# Mutating a nanobody against an HTH luxR-type domain-containing protein

The target was an HTH luxR-type domain-containing protein from Alphaproteobacteria.

Target sequence: MKAHPSLPAASSTPALEALTDRQRECLQLAATGLTSSGIGERLGLSPRTVDEHLMTACSVLGVRTRIQAVACLAVAARRADEPRSFLP

Starting nanobody, numbered sequentially along the chain: QVQLVESGGGLVQAGGSLRLSCAASGFTIRLFNMAWFRRAPGKEREFVAAIRWTGGRTYYTDSVKGRFTISRDHAKNTVSLQMNSLRPEDTAVYYCARLGGGGLRRAEENVQYWGQGTRVTVSA

All structures were computed, and all outcomes came from comparing predicted interfaces rather than from measurement.

## Trial 1: Arg30Glu + Leu31Phe

In the binder's CDR1 loop, Arg30 rested on target Ala77 and formed a salt bridge with target Glu82. Binder Leu31 lay against target Arg24, Gln28 and Leu73, with a backbone hydrogen bond to Arg24.

The variant was predicted to be about as good a binder as the starting design, which remained the current lead. Glu30 lost the salt bridge, while Phe31 kept the backbone bond and traded packing against target Arg24 for Ala77. Losses and gains may have cancelled.

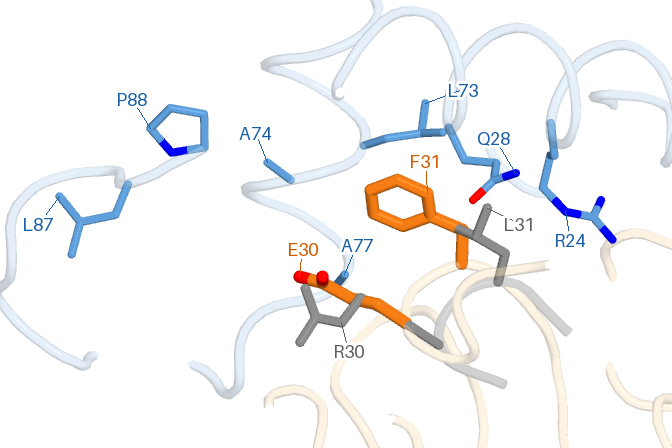
Arg30Glu + Leu31Phe, with old side chains in gray, new ones in orange and target residues, including Arg24, Gln28, Leu73 and Ala77, in blue. In every panel, a dashed line is a polar contact in that particular model; a bond that most other predictions lack is treated as absent in the text.

## Trial 2: Gly101Pro

Binder Gly101, in CDR3, hydrogen-bonded through its backbone to target Asp21. According to the model, proline decreased binding relative to the current lead. The variant could not be placed reliably on the target. Proline restricts the backbone and lacks an amide hydrogen, so it may have disrupted that bond.

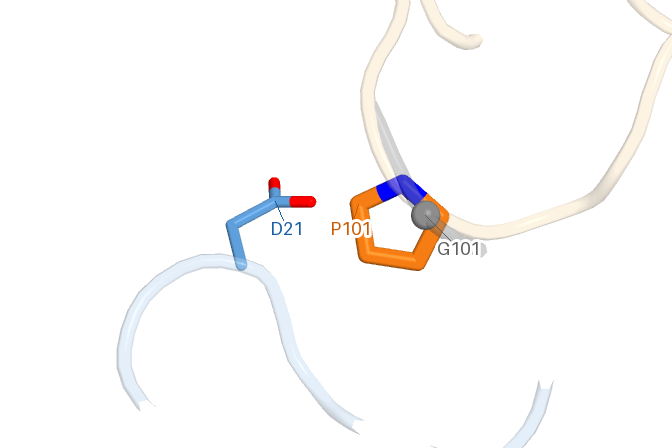
Gly101Pro beside target Asp21, overlaid on the earlier design's pose.

## Trial 3: Gly56Tyr

Binder Gly56, in CDR2, only grazed target Arg79. With tyrosine there, predicted affinity was lower than the current lead's. No dependable binding geometry emerged, though this part of the loop may need glycine's small size or flexibility.

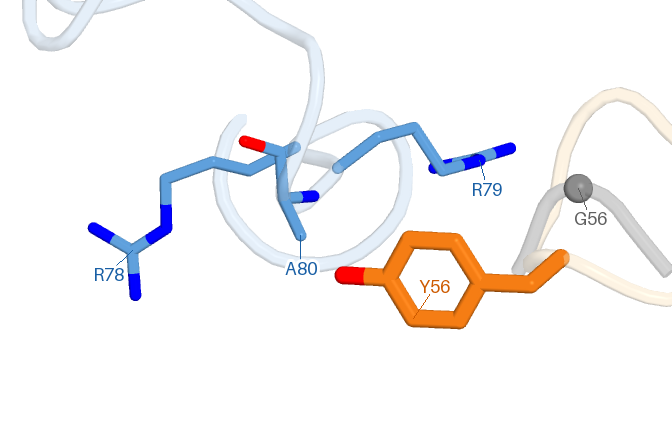
Gly56Tyr near target Arg78, Arg79 and Ala80, overlaid on the earlier pose.

## Trial 4: Leu31Gln

This mutation put a polar amide where binder Leu31 touched target Arg24, Gln28 and Leu73. The resulting binder was expected to stick less well than the current lead. Its contacts were uncertain, but glutamine plausibly made a poorer partner for the hydrophobic target Leu73.

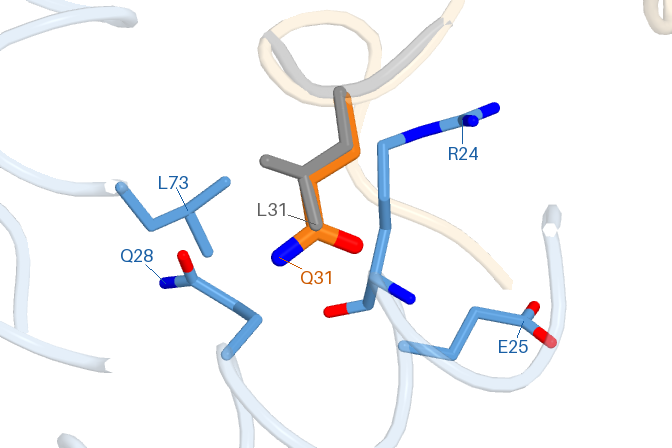
Leu31Gln among target Arg24, Glu25, Gln28 and Leu73, superimposed on the earlier pose.

## Trial 5: Thr28Tyr + Gly101Asn

Binder Thr28, in CDR1, leaned on target Gln28, and binder Gly101 bonded to target Asp21. The double mutant was modelled as binding more loosely than the current lead. Its placement was too uncertain to explain the loss, and either mutation could have been responsible.

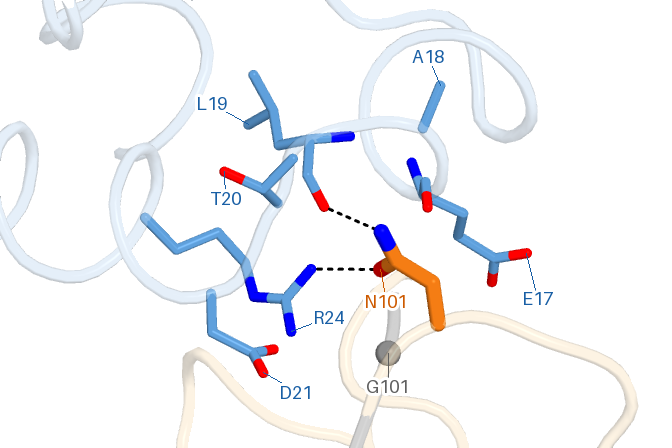
Gly101Asn with target Glu17, Leu19, Asp21 and Arg24.

## Trial 6: Phe32Met + Arg52Pro

Binder Phe32, in CDR1, lay against target Asp21 and Glu25, while Arg52, in CDR2, formed a salt bridge with target Glu17. The variant was a worse predicted binder than the current lead and had no trustworthy pose. Losing an aromatic ring, removing a charge or constraining CDR2 could each have contributed.

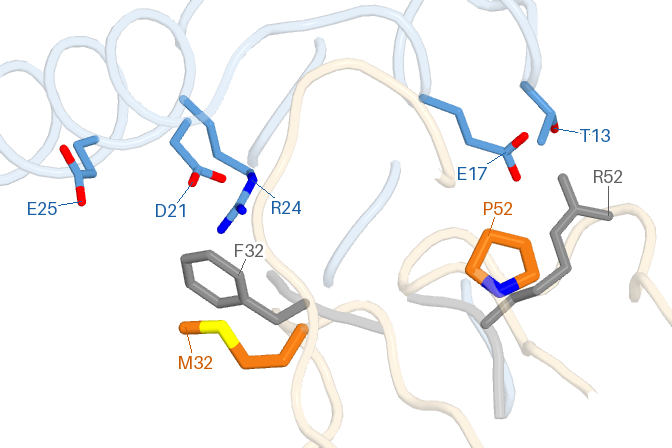
Phe32Met + Arg52Pro with target Glu17, Asp21, Arg24 and Glu25.

## Trial 7: Gly55Leu + Gly101Ile

Binder Gly55, in CDR2, brushed target Ala76 and Arg79, and binder Gly101 made its backbone bond to target Asp21. In the model, these mutations left binding essentially unaffected, and the current lead was kept. The pose was unreliable and offered no explanation, but the result cautioned against treating either glycine as indispensable in this design.

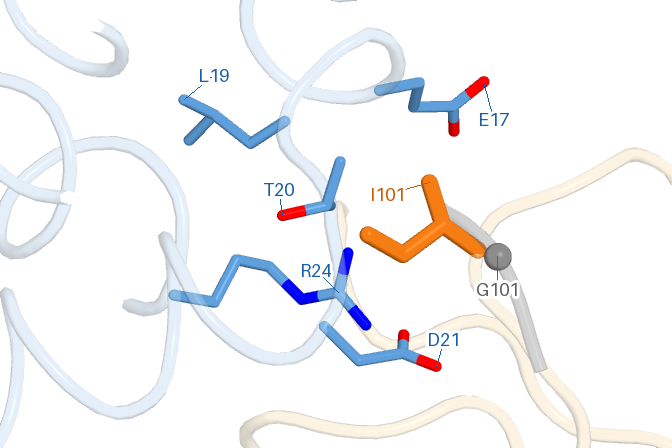
Gly101Ile near target Glu17, Asp21 and Arg24, overlaid on the earlier pose.

## Trial 8: Arg30Tyr

Binder Arg30 touched target Ala77 and paired with target Glu82. The tyrosine variant's computed affinity was higher, and it became the current lead.

Tyr30 kept the Ala77 contact without the salt bridge, and binder Phe32 shifted its packing from target Asp21 to Arg24. A neutral ring may have suited this site better than a flexible cation, since exposed salt bridges often add little in water.

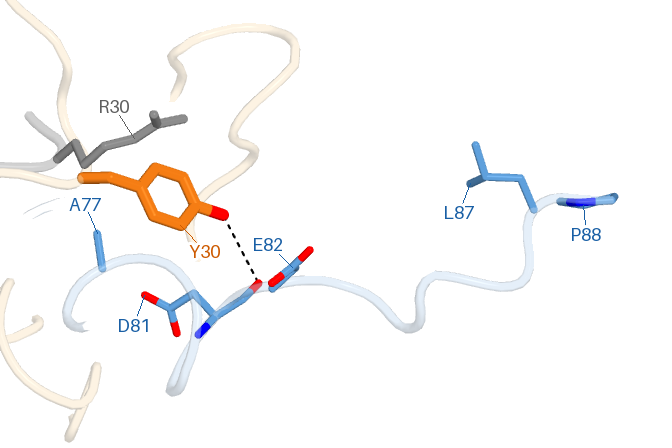
Arg30Tyr with target Ala77, Asp81 and Glu82.

## Trial 9: Phe27Pro + Phe32Leu

In CDR1, Phe27 lightly touched target Gln28, while Phe32 now rested on target Arg24 and Glu25. The binder bearing both mutations was predicted to stick far less well than the current lead. Its contacts could not be established. Removing two rings and introducing proline may have cost both packing surface and loop shape.

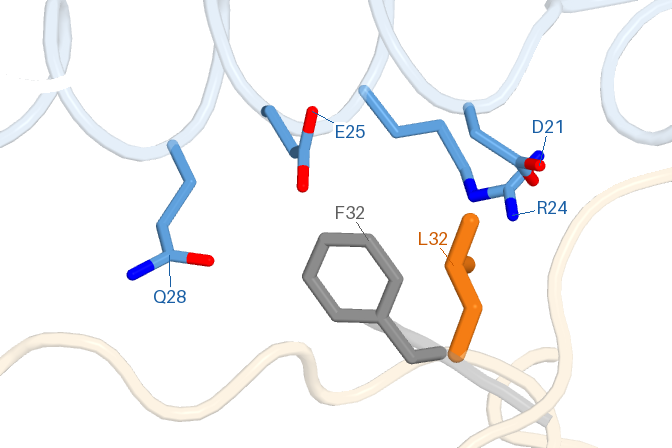
Phe32Leu near target Asp21, Arg24, Glu25 and Gln28, superimposed on the earlier pose.

## Trial 10: Tyr30Arg + Leu31Phe

Binder Tyr30 lay on target Ala77, and binder Leu31 contacted target Gln28 and Leu73 while bonding to Arg24. Modelled binding was looser than for the current lead, with no well-defined pose. Undoing the favorable mutation of trial 8 was a plausible cause, although Leu31Phe was not separated from it.

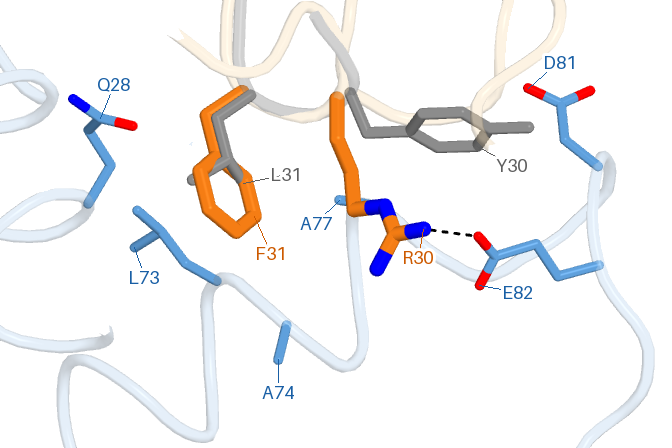
Tyr30Arg + Leu31Phe with target Gln28, Leu73, Ala77 and Asp81.

## Trial 11: Thr28Asn + Gln112Arg

Binder Thr28 now only skimmed target Gln28, and Gln112, in CDR3, hydrogen-bonded to target Asp21. The variant was predicted to be a far better binder, and both mutations joined Tyr30 in the current lead.

Asn28 made a backbone hydrogen bond to target Gln28, whereas Arg112 scarcely reached Asp21. The new bond may have helped, as may positive charge near an acidic surface, but neither mutation was tested alone.

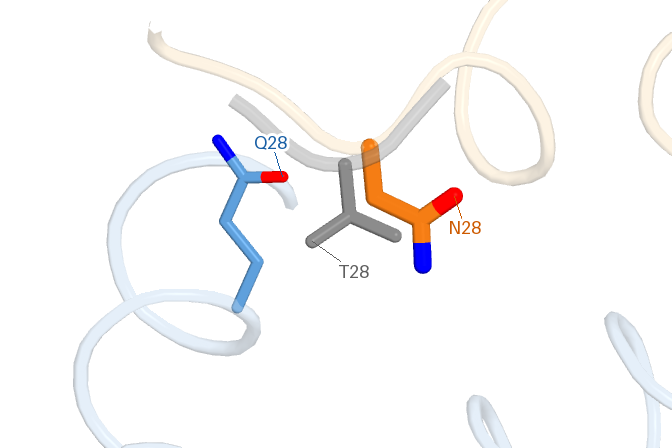
Thr28Asn beside target Gln28.

## Trial 12: Tyr30Arg + Gly55Leu

In the current lead, Tyr30 made glancing contacts with target Ala77, Ala80 and Asp81, and Gly55 with target Ala80. According to the model, the pair greatly decreased binding.

Arg30 lay against target Ala77, and both it and framework Arg72 formed salt bridges with target Asp81. Leu55 merely brushed target Thr13 and Ala80. These contacts did not explain the loss.

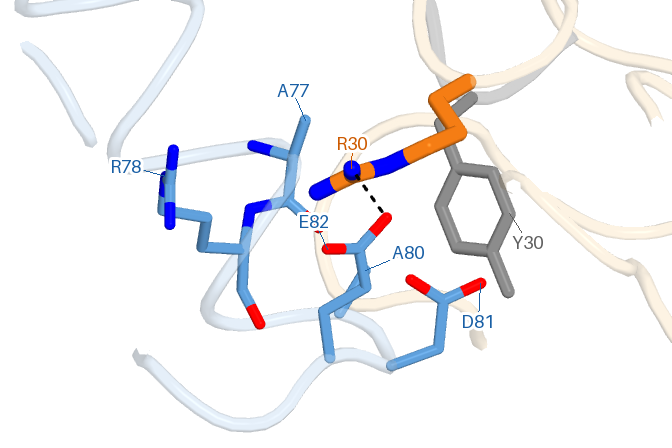
Tyr30Arg with target Ala77, Ala80, Asp81 and Glu82.

## Trial 13: Tyr30Arg

Here binder Tyr30, at the edge of target Ala77, Ala80 and Asp81, was replaced alone. Predicted affinity was far lower than the current lead's.

The same salt bridges to target Asp81 appeared. Arginine was therefore enough to cause a large loss without Gly55Leu, perhaps because charge pairing did not repay the cost of shedding water and immobilizing a long side chain.

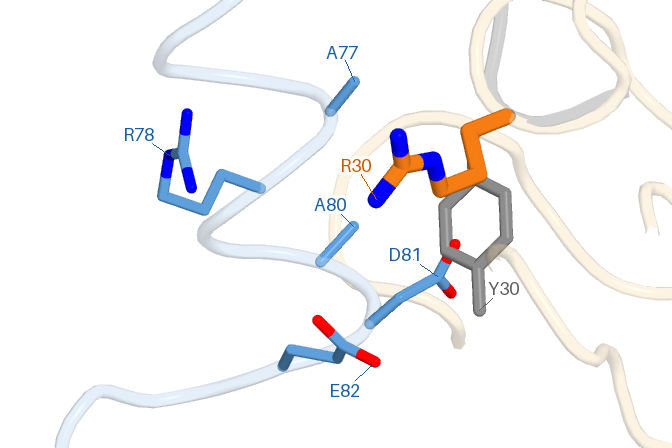
Tyr30Arg near target Ala77, Arg78, Ala80 and Asp81.

## Trial 14: Leu31Phe + Thr54Val

Binder Leu31 touched target Gln28 and Leu73. Thr54, in CDR2, contacted target Leu16 and hydrogen-bonded to target Glu17. The binder bearing both mutations was expected to stick better, and it became the current lead.

Phe31 kept the backbone bond to target Arg24 and extended its packing to Ala77. Val54 gave up target Glu17 but retained Leu16. Binder Phe32 gained contact with target Gln28, and binder Trp53 with target Leu73 and Ala76. Broader nonpolar packing probably outweighed the lost hydrogen bond, though the credit belonged to the pair.

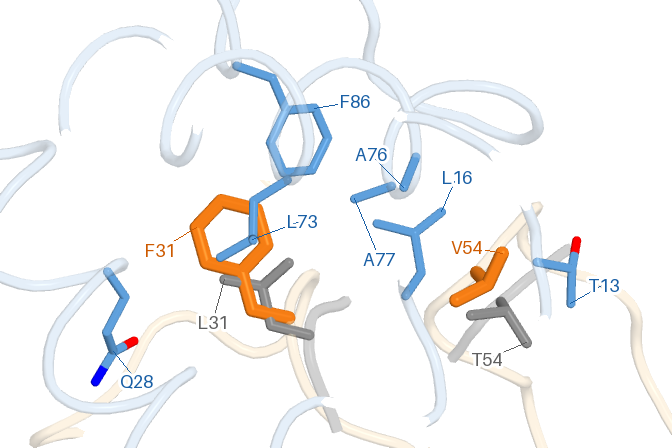
Leu31Phe + Thr54Val with target Leu16, Gln28, Leu73, Ala76 and Ala77.

## Trial 15: Tyr30Arg + Val54Ile

Binder Tyr30 and Val54 rested on target Ala77 and Leu16, respectively. The variant was computed to bind far more loosely than the current lead.

Both new residues kept those partners, but a backbone hydrogen bond between binder Gly55 and target Ala76 disappeared. Earlier trials made arginine a likely contributor, and the bulkier isoleucine may also have displaced CDR2.

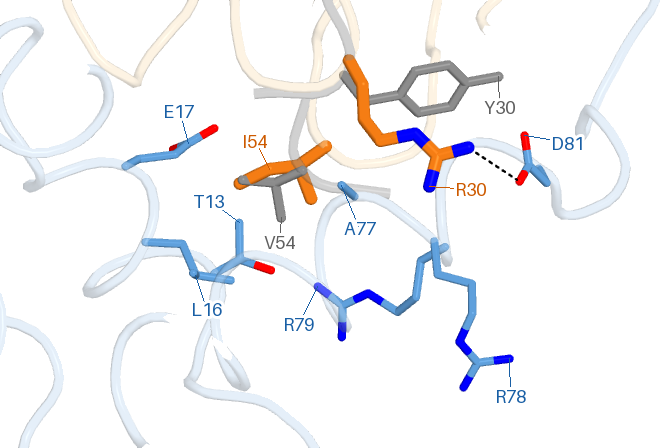
Tyr30Arg + Val54Ile with target Leu16, Glu17, Ala77 and Asp81.

## Trial 16: Gly55Ile + Gly102His

Binder Gly55 bonded backbone to backbone with target Ala76, while Gly102, in CDR3, grazed target Glu17, Leu19 and Arg24. The variant was a far worse predicted binder than the current lead.

No reliable arrangement was found. Crowding at either site was possible, but leucine at position 55 had been tolerated in trial 7, so any need for glycine there might depend on the replacement or the surrounding design.

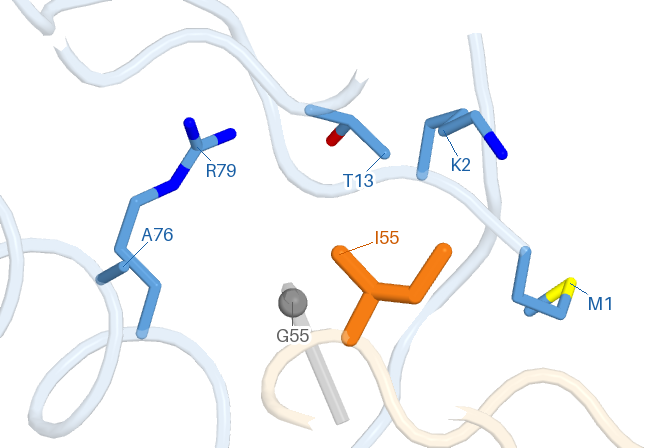
Gly55Ile with target Thr13, Ala76 and Arg79.

## Trial 17: Arg52Ile + Gly100Tyr

Binder Arg52 paired with target Glu17, and Gly100, in CDR3, just reached target Asp21. The model indicated that these mutations sharply decreased binding relative to the current lead.

Ile52 and Tyr100 made only marginal contact with those same residues. Losing the salt bridge without compensation was a likely cause, although the tyrosine may have contributed.

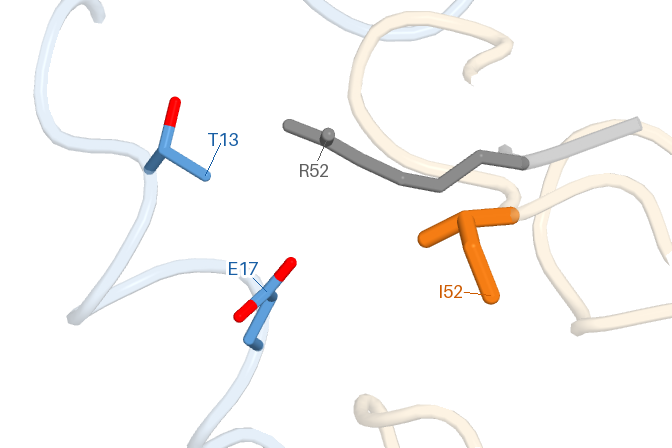
Arg52Ile with target Thr13 and Glu17.

## Trial 18: Gly26Gln + Phe27Tyr

Gly26 and Phe27, in CDR1, both made faint contact with target Gln28. The variant's predicted affinity was far lower than the current lead's.

Gln26 skimmed target Gln28, Leu29 and Arg42, and Tyr27 settled against target Glu25. Binder Phe31 and Arg98 also gained contacts, but backbone bonds from binder Gly55 to target Ala76 and from binder Gly101 to target Asp21 were lost. Changing CDR1 may have unseated the other loops.

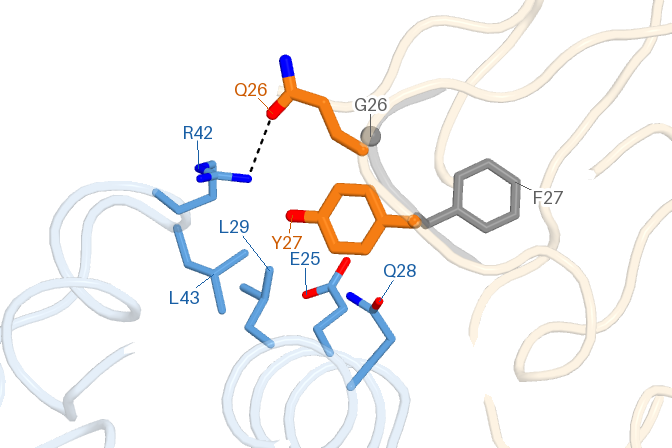
Gly26Gln + Phe27Tyr with target Glu25, Gln28, Leu29 and Arg42.

## Thr28Asn + Arg30Tyr + Leu31Phe + Thr54Val + Gln112Arg

The best design combined the mutations of trials 8, 11 and 14. It had a confidently modelled interface and was predicted to bind far better than the starting nanobody.

Final sequence: QVQLVESGGGLVQAGGSLRLSCAASGFNIYFFNMAWFRRAPGKEREFVAAIRWVGGRTYYTDSVKGRFTISRDHAKNTVSLQMNSLRPEDTAVYYCARLGGGGLRRAEENVRYWGQGTRVTVSA

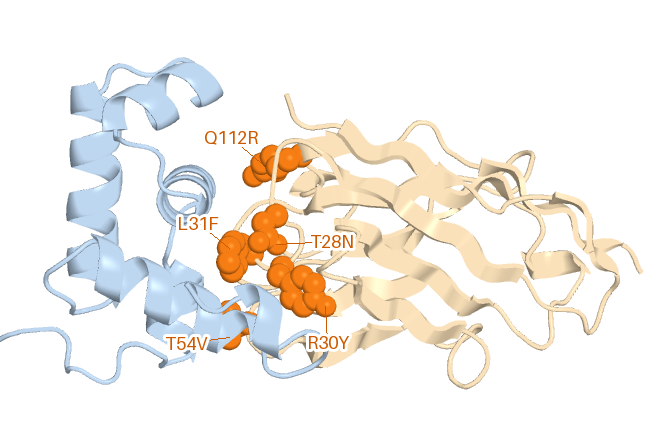
The whole final complex, with the target in pale blue, the binder in pale orange and side chains that differ from the start as orange spheres.

## What the target wanted from a binder

The predictions favored aromatic and nonpolar side chains against the target's helices. In CDR1, Tyr30 covered target Ala77, Phe31 met target Gln28, Leu73 and Ala77, and Phe32 lay along target Arg24, Glu25 and Gln28. In CDR2, Trp53 spanned target Leu16, Arg24, Leu73 and Ala76, with the compact Val54 also on Leu16.

They also favored positive partners for the target's acidic residues. In the final model, binder Arg52, Arg72, Arg98 and Arg112 formed salt bridges with target Glu17, Asp81, Glu25 and Asp21, respectively. Backbone hydrogen bonds tied binder Asn28 to target Gln28, Phe31 to target Arg24, Gly55 to target Ala76, and Gly101 to target Asp21 and Arg24.

The clearest binder residue to avoid was arginine at position 30, despite its salt bridges. Glutamine at 31, tyrosine at 56 and proline at 101 each lowered predicted binding too. Paired mutations argued, less directly, for preserving Gly26, Phe27, Phe32 and Arg52, and against gaining side-chain contacts at the expense of backbone hydrogen bonds.